Engineer: The target is an antibiotic biosynthesis monooxygenase from Pseudomonadota: MTTMVTLEFPMKDGMQSGFLELLGGALADTRAFDGCIKVETFSETDGSSVLLVEHWKSRKHQEAYFQWRIETGLVALIEPYMAGAPITKYYEIRAE

The starting antibody Fv is: VH: EVQLVESGGGLVQPGGSLRLSCAASGFDLYDRGIHWVRQAPGKGLEWVAYIFGAASRASYADSVKGRFTISADTSKNTAYLQMNSLRAEDTAVYYCARRELNLIVGLYYWGQGTLVTVSS VL: DIQMTQSPSSLSASVGDRVTITCRASQSISNYLAWYQQKPGKAPKLLIYSASTLQSGVPSRFSGSRSGTDFTLTISSLQPEDFATYYCQQDYDTSPMITFGQGTKVEIK

Predicted structure:
Amino acid sequence: MTTMVTLEFPMKDGMQSGFLELLGGALADTRAFDGCIKVETFSETDGSSVLLVEHWKSRKHQEAYFQWRIETGLVALIEPYMAGAPITKYYEIRAE
Amino acid sequence: EVQLVESGGGLVQPGGSLRLSCAASGFDLYDRGIHWVRQAPGKGLEWVAYIFGAASRASYADSVKGRFTISADTSKNTAYLQMNSLRAEDTAVYYCARRELNLIVGLYYWGQGTLVTVSS
Amino acid sequence: DIQMTQSPSSLSASVGDRVTITCRASQSISNYLAWYQQKPGKAPKLLIYSASTLQSGVPSRFSGSRSGTDFTLTISSLQPEDFATYYCQQDYDTSPMITFGQGTKVEIK
Repeated sequence: MTTMVTLEFPMKDGMQSGFLELLGGALADTRAFDGCIKVETFSETDGSSVLLVEHWKSRKHQEAYFQWRIETGLVALIEPYMAGAPITKYYEIRAE
Repeated sequence: EVQLVESGGGLVQPGGSLRLSCAASGFDLYDRGIHWVRQAPGKGLEWVAYIFGAASRASYADSVKGRFTISADTSKNTAYLQMNSLRAEDTAVYYCARRELNLIVGLYYWGQGTLVTVSS
Repeated sequence: DIQMTQSPSSLSASVGDRVTITCRASQSISNYLAWYQQKPGKAPKLLIYSASTLQSGVPSRFSGSRSGTDFTLTISSLQPEDFATYYCQQDYDTSPMITFGQGTKVEIK
């Protein structure tokens, strides 16, 4: 079942621009990953966070993708930019 | 229980080819990565290649790029290492290995290894 | 490329000795370092990950530490089953994705 996923990255002071550049390099592989439908990037206007809104064919597809990122160095890569742990939420798509 | 079993090793002439298999059980290869690591007789460990079952991209050591191809068949829960243009320095025991769940570093699960000998 | 320089290449020790093995990274790798034990004819066994965390089932006489780019494996009181070859491994960079140290053979005196 198609799943919407949000991933919020709390930003250290002054780090939003650099992090967005990092994402610009990384999200091509995200979009090419099995089961990824759509990824949109949003930056909070005060610089304090970046939000990804993702659509996946299923939650399991996104979980496989996340495991792949863990195994290929994501934690080390983003750690200098983070003010805290990223926040992931899973949403069911409704008809209303 | 997680198990990895290598097969396909043997004696081959320089310039020849072999395909190694890494049969996985106790987990789904789709959402896990497999590494190949080799060890020449009397020598240290050398990383060779990596593939993640769900991903389309593989990683290779410079010493094997262009000659070796790693692949995964998730329907058979098996990874493969196709080795072409073999050289004497490719002689080694070849292990497949996998990380423990959620570890950032370290290969916890290893197979028994399969010997490849490249000799005239 | 990240290079791991491991020392010494071999050492002789007696049961009960304190043994120290050092691994130096050519650049910062944070704590993305693992230690392995390997006995002849066997696959490597993961001992320590994240520089200092013992893998489940590993005896407490093994410990790991980090000071900058220098990493140390310590065996506080060597046991007969600890005679083996030890390797460090980094997993910080993706090219090459994994680099091992050259190994340290621990032999009985």

Where do they meet?

Analyst: Along a largely helical stretch of the target from Ala64 to Ala76, and at nearby Asp29, Phe33 and Asp34. Antibody residues carry H: or L: and are numbered sequentially along each chain; target residues have no prefix. Nothing is measured in a lab: structures and outcomes alike are computed. Each variant is compared with the template, the best design so far.

Engineer: Take lysine in place of H:Arg57, which forms a salt bridge with Asp29, and glycine in place of both L:Asp93 and L:Ser95, which have no steady contacts. Does that make a better binder?

Analyst: Yes, a better one is predicted, and it becomes the template. Lysine keeps the bridge, L:Gly95 forms a backbone hydrogen bond with Thr72, and neighboring L:Thr94 and L:Pro96 reach Leu77 and Thr72. The glycines may let this light-chain loop settle closer, though two contacts elsewhere go.

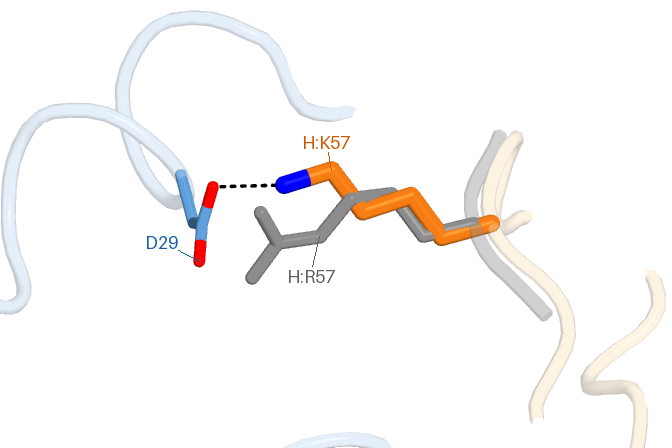
Lysine in place of H:Arg57 beside Asp29, with the old side chain gray, the new one orange and the target's residues blue. These views use one predicted model apiece and draw its polar contacts as dashes; the text counts only contacts that most of the models share.

Engineer: H:Tyr50 hydrogen-bonds to Glu71 and touches Thr72, H:Phe52 lies against Phe33, Trp68 and their neighbors, L:Thr94 meets Leu77, and L:Gly95 bonds to Thr72. True or false: arginine, leucine, serine and asparagine in their respective places would boost affinity.

Analyst: False; predicted affinity drops sharply. No reliable bound arrangement emerges, so new contacts are unknown. Removing two aromatic rings from the interface is a plausible cause.

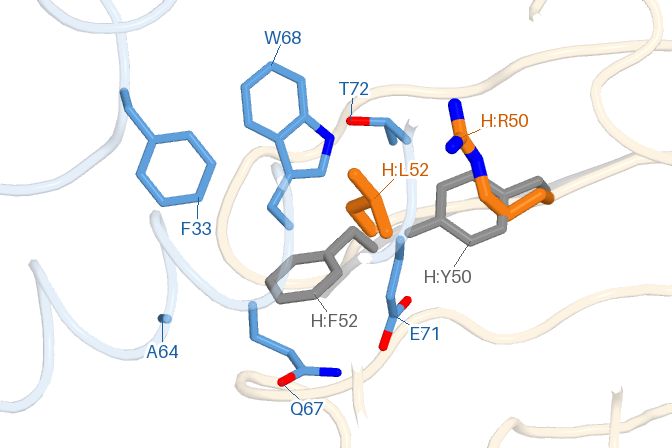
Leucine in place of H:Phe52 and arginine in place of H:Tyr50, overlaid on the template's pose near Phe33, Trp68 and Glu71.

Engineer: Serine in place of H:Gly33, whose backbone bonds to Glu71, and aspartate in place of both H:Tyr50, another Glu71 partner, and H:Ala55, which touches Phe33 and Trp68. Keep or toss?

Analyst: Toss; modelled binding is far worse, and the placement is uncertain. The aspartates would put negative charge beside a glutamate and an aromatic patch, probably suiting neither.

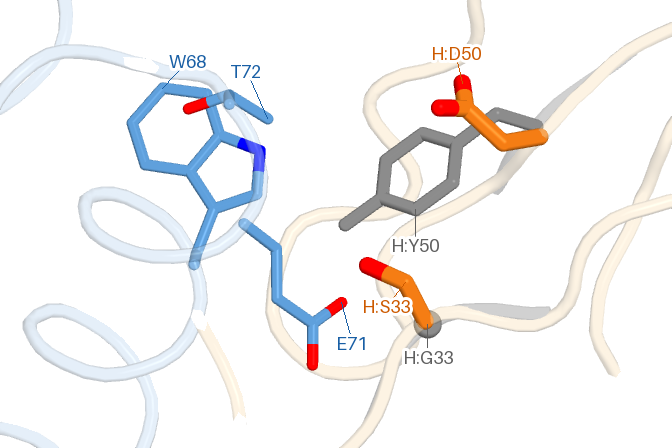
Aspartate in place of H:Tyr50 and serine in place of H:Gly33, overlaid on the template's pose near Trp68, Glu71 and Thr72.

Engineer: Now tryptophan in place of both H:Tyr30, which bonds to Asp34 and touches Ala64, and H:Phe52 on the aromatic patch, with asparagine in place of H:Arg99, which rests against Glu71. Is recognition compromised?

Analyst: Yes, it is predicted to suffer. H:Trp30 keeps the bond and adds Lys60 and His61, while H:Trp52 retains most contacts. But H:Asn99 only grazes Glu71, and H:Gly33 loses its bond there. A looser hold on Glu71 may outweigh the gains.

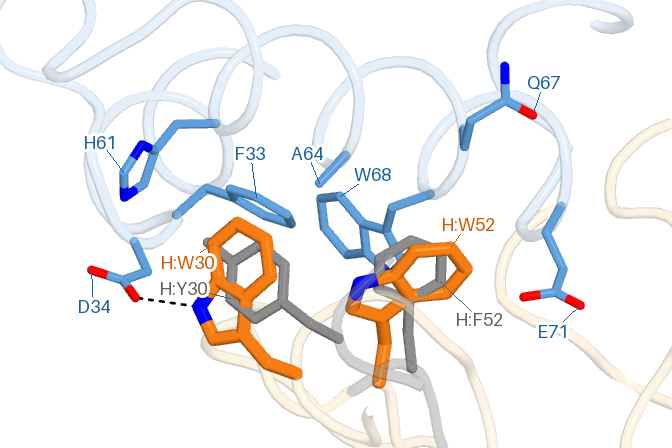
Tryptophan in place of H:Phe52 and H:Tyr30, with Phe33, Asp34, His61 and Trp68.

Engineer: Any benefit from leucine in place of H:Arg99 at Glu71, glutamine in place of H:Leu103, which brushes Ile70, and valine and isoleucine in place of H:Leu29 and H:Leu101, neither in steady contact?

Analyst: Yes, a predicted benefit, and this is the new template. H:Leu99 still lies against Glu71, suggesting that the position needs no positive charge. H:Ile101 and H:Gln103 skim Gln67. Elsewhere, H:Ala54 gains a backbone bond with Asp34 and H:Lys57 meets Trp68, while H:Phe52 loses Ala64 and Glu71. No single swap can take the credit.

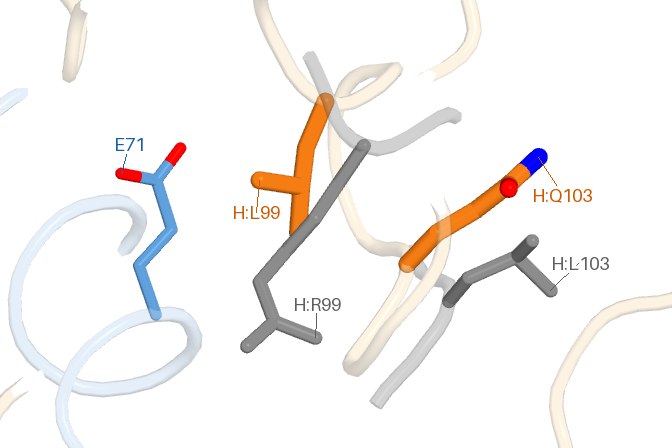
Leucine in place of H:Arg99 and glutamine in place of H:Leu103, with Glu71.

Engineer: Next are aspartate in place of H:Gly33 and valine in place of H:Leu99, both at Glu71, and leucine in place of L:Tyr32, on Ala76, and of L:Gly95, bonded to Thr72. Which way does binding move?

Analyst: Steeply downward in the prediction. Valine keeps its contact, but H:Asp33 brings a like charge up to Glu71, and neither leucine engages the target. H:Tyr50 loses its bond to Glu71 and H:Tyr30 its bond to Asp34. Repulsion probably contributes.

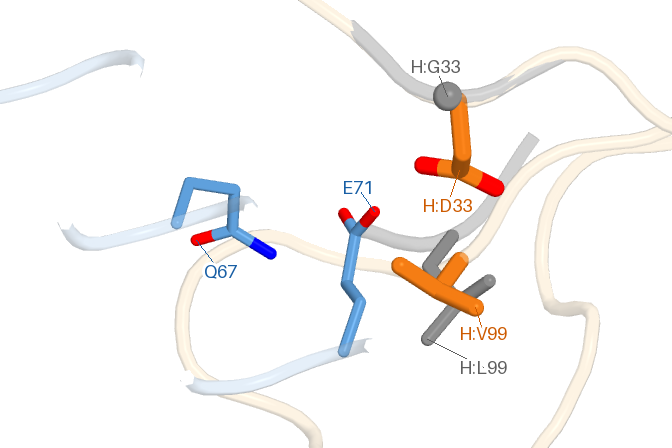
Valine in place of H:Leu99 and aspartate in place of H:Gly33, with Gln67 and Glu71.

Engineer: Consider histidine in place of H:Tyr50, at Glu71 and Thr72, and glutamine in place of H:Ala54, at Phe33 and Asp34. Add threonine in place of L:Gly93 and alanine in place of L:Thr94, both lightly touching Thr72. A better binder?

Analyst: No, a much worse one is predicted. Histidine bonds to Glu71 but misses Thr72, and the light-chain contacts stay faint. Glutamine still meets Phe33 and Asp34, yet H:Phe52 and H:Ala55 leave Phe33 and the Asp29 bridge breaks. The longer side chain may displace its loop.

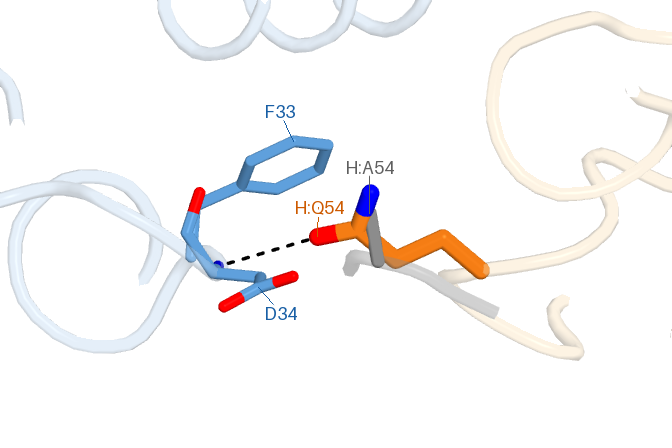
Glutamine in place of H:Ala54, with Phe33 and Asp34.

Engineer: H:Asp31 touches Ala64, H:Ile101 skims Gln67, L:Tyr32 covers Ala76, and L:Gly95 bonds to Thr72. True or false: histidine, glycine, serine and threonine in their respective places would raise affinity.

Analyst: False; computed affinity falls. Histidine keeps Ala64, and H:Gly101 gains a backbone bond to Gln67 as H:Asn102 loses one. The likelier cost is in the light chain, where L:Ser32 leaves Ala76 and L:Thr95 loses the Thr72 bond.

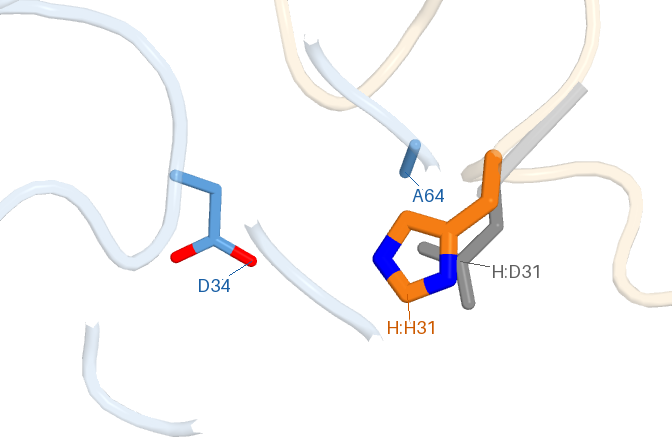
Histidine in place of H:Asp31, with Asp34 and Ala64.

Engineer: Leucine in place of H:Ala54, at Phe33 and Asp34; serine in place of H:Asn102, whose backbone bonds to Gln67; histidine in place of L:Pro96, which grazes Glu71 and Thr72. Keep or toss?

Analyst: Toss; expected binding worsens greatly. Both heavy-chain positions keep their backbone bonds, and histidine only brushes Glu71. However, H:Tyr30 lets go of Asp34, and H:Asp31 of Ala64. Extra bulk at H:54 may crowd out these neighbors.

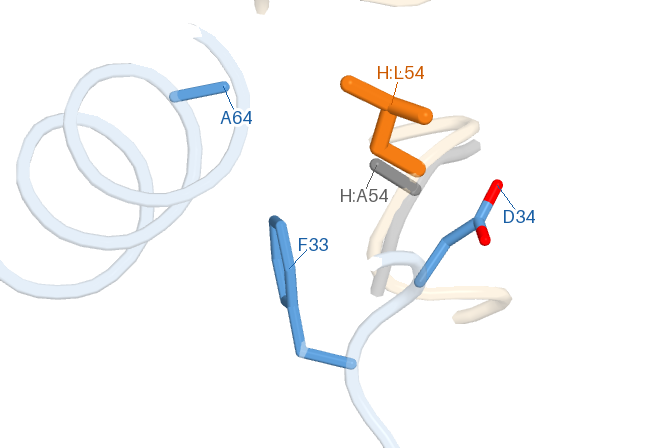
Leucine in place of H:Ala54, with Phe33, Asp34 and Ala64.

Engineer: What about leucine in place of H:Gly33 and histidine in place of H:Tyr50, both at Glu71, with asparagine in place of H:Ala54, at Phe33 and Asp34? Does recognition suffer?

Analyst: Yes, severely in the prediction, which yields no trustworthy complex. Two small residues close to the target grow at once, so crowding is plausible, but there are no contacts to confirm it.

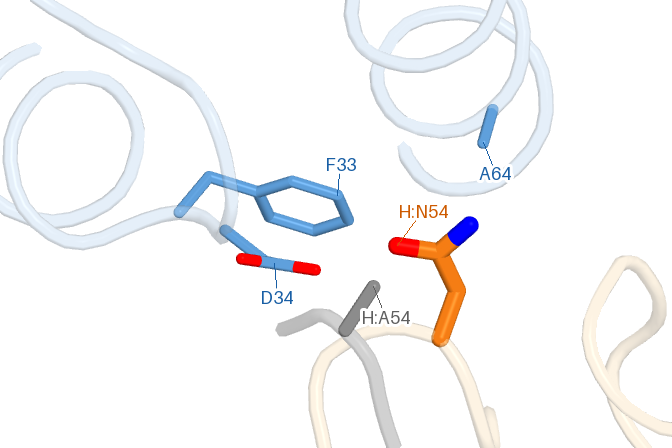
Asparagine in place of H:Ala54, with Phe33, Asp34 and Ala64.

Engineer: Any benefit from glycine in place of H:Arg32, which brushes Ala64 and Gln67, glutamine in place of H:Leu99, against Glu71, and arginine in place of L:Gly93, which skims Thr72 and Gly73?

Analyst: None; the set is a predicted liability. All three new residues make only glancing contact: glycine with Glu71, glutamine with Ile70 and Glu71, arginine with Gly73. Losing leucine's snug fit may matter.

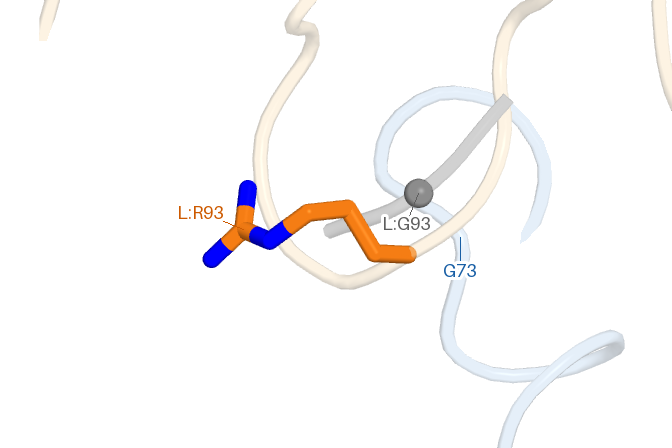
Arginine in place of L:Gly93, with Gly73.

Engineer: Take arginine in place of H:Tyr30, which bonds to Asp34, with tyrosine in place of L:Gly93 and isoleucine in place of L:Thr94, both lightly touching Thr72. In which direction does binding change?

Analyst: Downward, as modelled. Arginine forms a salt bridge with Asp34 and tyrosine reaches Leu77, while isoleucine makes no steady contact and H:Lys57 leaves Trp68. These mixed changes don't clearly explain the decline; a new salt bridge is no guarantee of improvement.

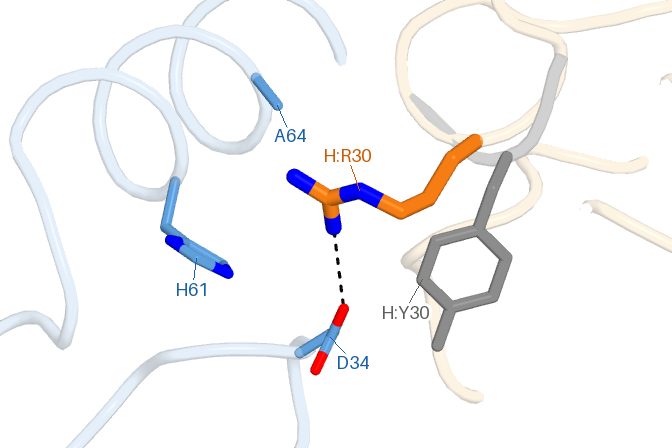
Arginine in place of H:Tyr30, with Asp34, His61 and Ala64.

Engineer: Now proline in place of H:Ile104, which grazes Ile70, asparagine in place of L:Asp91, which grazes Glu71, and serine in place of H:Ala58, which has no steady contact. Is this a better binder?

Analyst: Yes, it is predicted to be, and it becomes the template. Proline sits against Ile70, L:Asn91 hydrogen-bonds to the Glu71 backbone, and serine stays clear of the target. Proline may stiffen its loop, while asparagine trades a negative charge near Glu71 for a hydrogen-bond donor. Either or both could help.

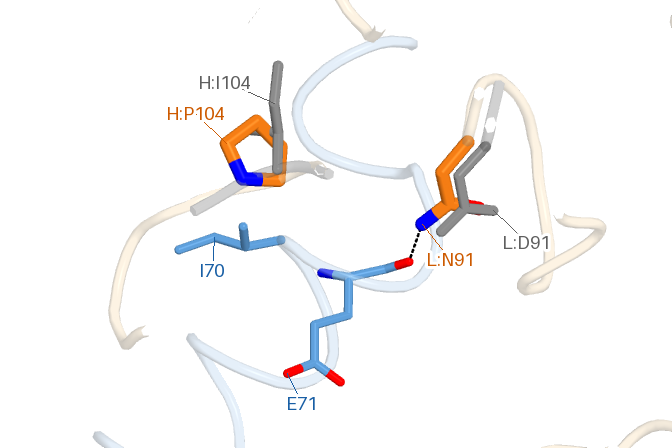
Proline in place of H:Ile104 and asparagine in place of L:Asp91, with Ile70 and Glu71.

Engineer: H:Arg32 skims Ala64 and Gln67, H:Tyr50 holds Glu71 and Thr72, H:Phe52 meets Phe33 and Trp68, and L:Thr94 brushes Thr72 and Leu77. True or false: histidine, phenylalanine, methionine and serine in their respective places would boost affinity.

Analyst: False; predicted affinity plunges. Lacking the hydroxyl, H:Phe50 cannot bond to Glu71, and methionine touches Ala64 and Trp68 but misses Phe33. Histidine disengages and serine just grazes Thr72. The lost bond and aromatic contact are the likeliest causes.

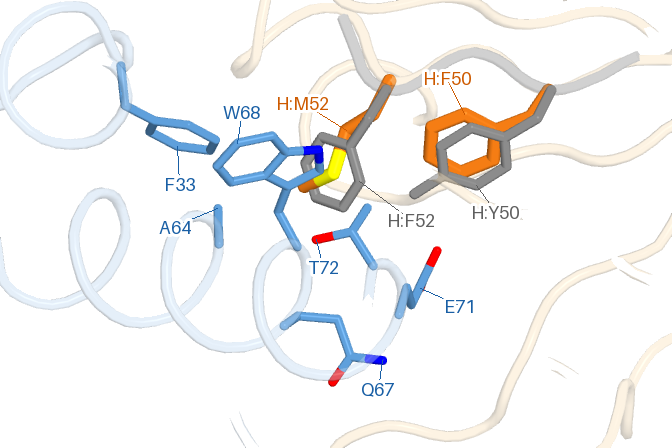
Methionine in place of H:Phe52 and phenylalanine in place of H:Tyr50, with Phe33, Trp68, Glu71 and Thr72.

Engineer: Aspartate in place of H:Tyr30, at Asp34; phenylalanine in place of H:Tyr50, at Glu71; glycine in place of H:Phe52, at Phe33 and Trp68; serine in place of L:Gly93, near Thr72. Keep or toss?

Analyst: Toss; computed binding is far worse, with no dependable docking. Two hydrogen-bonding hydroxyls and a ring disappear, and a negative charge would face Asp34, probably too much to absorb.

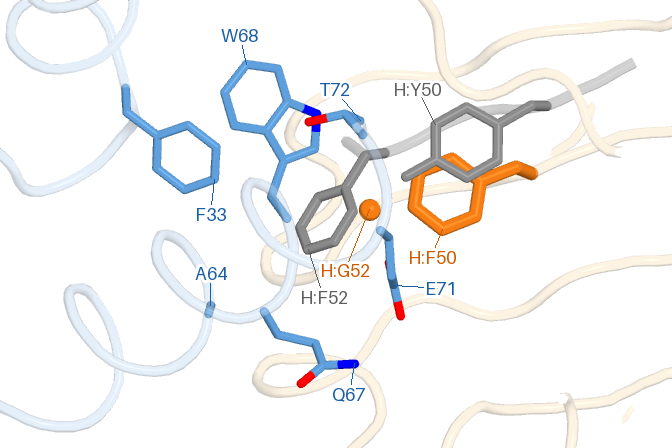
Phenylalanine in place of H:Tyr50 and glycine in place of H:Phe52, overlaid on the template's pose near Phe33, Trp68 and Glu71.

Engineer: Is recognition compromised by serine in place of H:Tyr30 and aspartate in place of H:Tyr50, the partners of Asp34 and Glu71, plus threonine in place of H:Ile101, which skims Gln67?

Analyst: Yes, it is predicted to weaken. Threonine still skims Gln67, but neither tyrosine's replacement holds the target, probably being too short. H:Gly33 regains its Glu71 bond and H:Arg32 and H:Phe52 meet Gln67, which may cushion the loss.

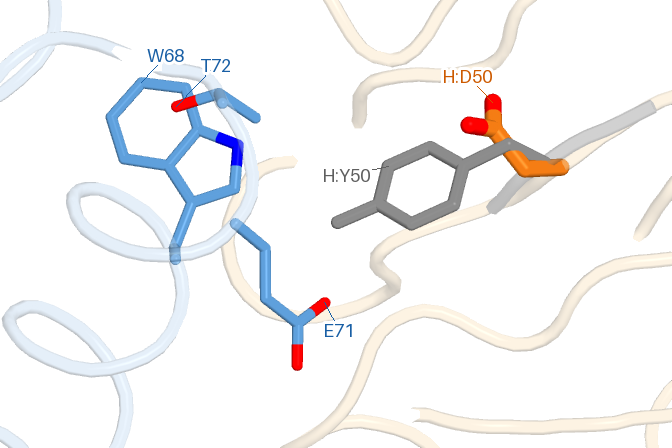
Aspartate in place of H:Tyr50, with Trp68, Glu71 and Thr72.

Engineer: H:Tyr30 bonds to Asp34, while H:Gly33 brushes Glu71, L:Ser30 brushes Glu79, and L:Gly93 brushes Thr72 and Gly73. Any benefit from valine, aspartate, glutamine and isoleucine in their respective places?

Analyst: None; a large loss is predicted. Isoleucine settles against Thr72 and Gly73, but valine and glutamine make no steady contact, and aspartate again crowds Glu71 with like charge. L:Asn91 loses its bond and L:Tyr32 leaves Ala76, possibly because repulsion shifts the interface.

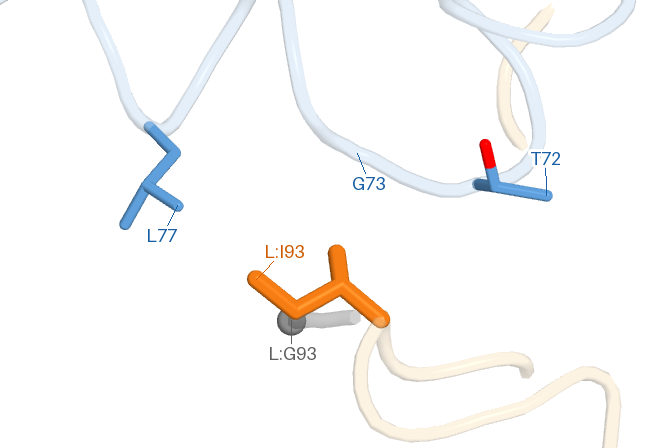
Isoleucine in place of L:Gly93, with Thr72, Gly73 and Leu77.

Engineer: Consider glycine in place of H:Asn102, whose backbone bonds to Gln67, phenylalanine in place of H:Gln103, which grazes Gln67 and Ile70, and valine in place of L:Gly93, near Thr72 and Gly73. Which way does binding go?

Analyst: Neither way; the prediction is about level, so the template stays. Both heavy-chain positions bond to Gln67 through their backbones, which may explain their tolerance of different side chains. Valine reaches Ala76 and Leu77 without a net gain for the variant.

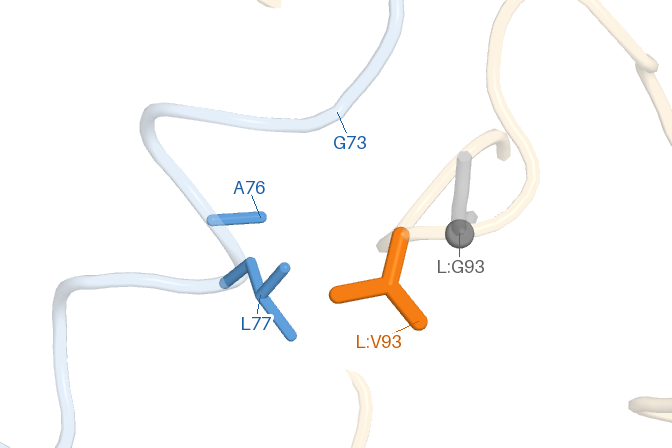
Valine in place of L:Gly93, with Gly73, Ala76 and Leu77.

Engineer: Which design is best overall?

Analyst: The one carrying H:Val29, H:Lys57, H:Ser58, H:Leu99, H:Ile101, H:Gln103, H:Pro104, L:Asn91, L:Gly93 and L:Gly95. It is predicted to bind far better than the start, with a confidently modelled interface. Its sequence is: VH: EVQLVESGGGLVQPGGSLRLSCAASGFDVYDRGIHWVRQAPGKGLEWVAYIFGAASKSSYADSVKGRFTISADTSKNTAYLQMNSLRAEDTAVYYCARLEINQPVGLYYWGQGTLVTVSS VL: DIQMTQSPSSLSASVGDRVTITCRASQSISNYLAWYQQKPGKAPKLLIYSASTLQSGVPSRFSGSRSGTDFTLTISSLQPEDFATYYCQQNYGTGPMITFGQGTKVEIK

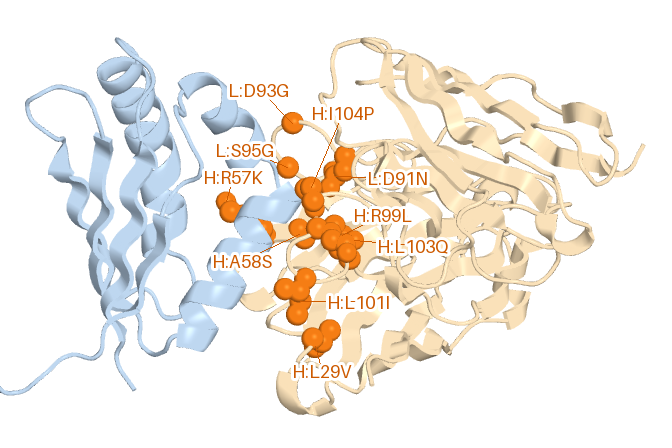
The whole final complex, with the target pale blue, the binder pale orange and side chains that differ from the start as orange spheres.

Engineer: So what does this target want from a binder?

Analyst: Because swaps come in groups, individual preferences are inferences. Around Glu71 and Thr72, the predictions favor neutral partners: H:Tyr50 and L:Asn91 for hydrogen bonds, H:Leu99 for close packing, and glycine at H:33 and L:95. At Phe33 and Trp68 they favor the ring of H:Phe52, with small alanines at H:54 and H:55. H:Tyr30 serves Asp34, a positive side chain at H:57 serves Asp29, H:Pro104 meets Ile70, and L:Tyr32 and L:Tyr92 cover Ala76. H:102, H:103 and L:93 appear more forgiving. The predictions argue against negative charge beside Glu71, added bulk at H:33, H:54 or L:95, and replacing H:Tyr30, H:Tyr50 or H:Phe52.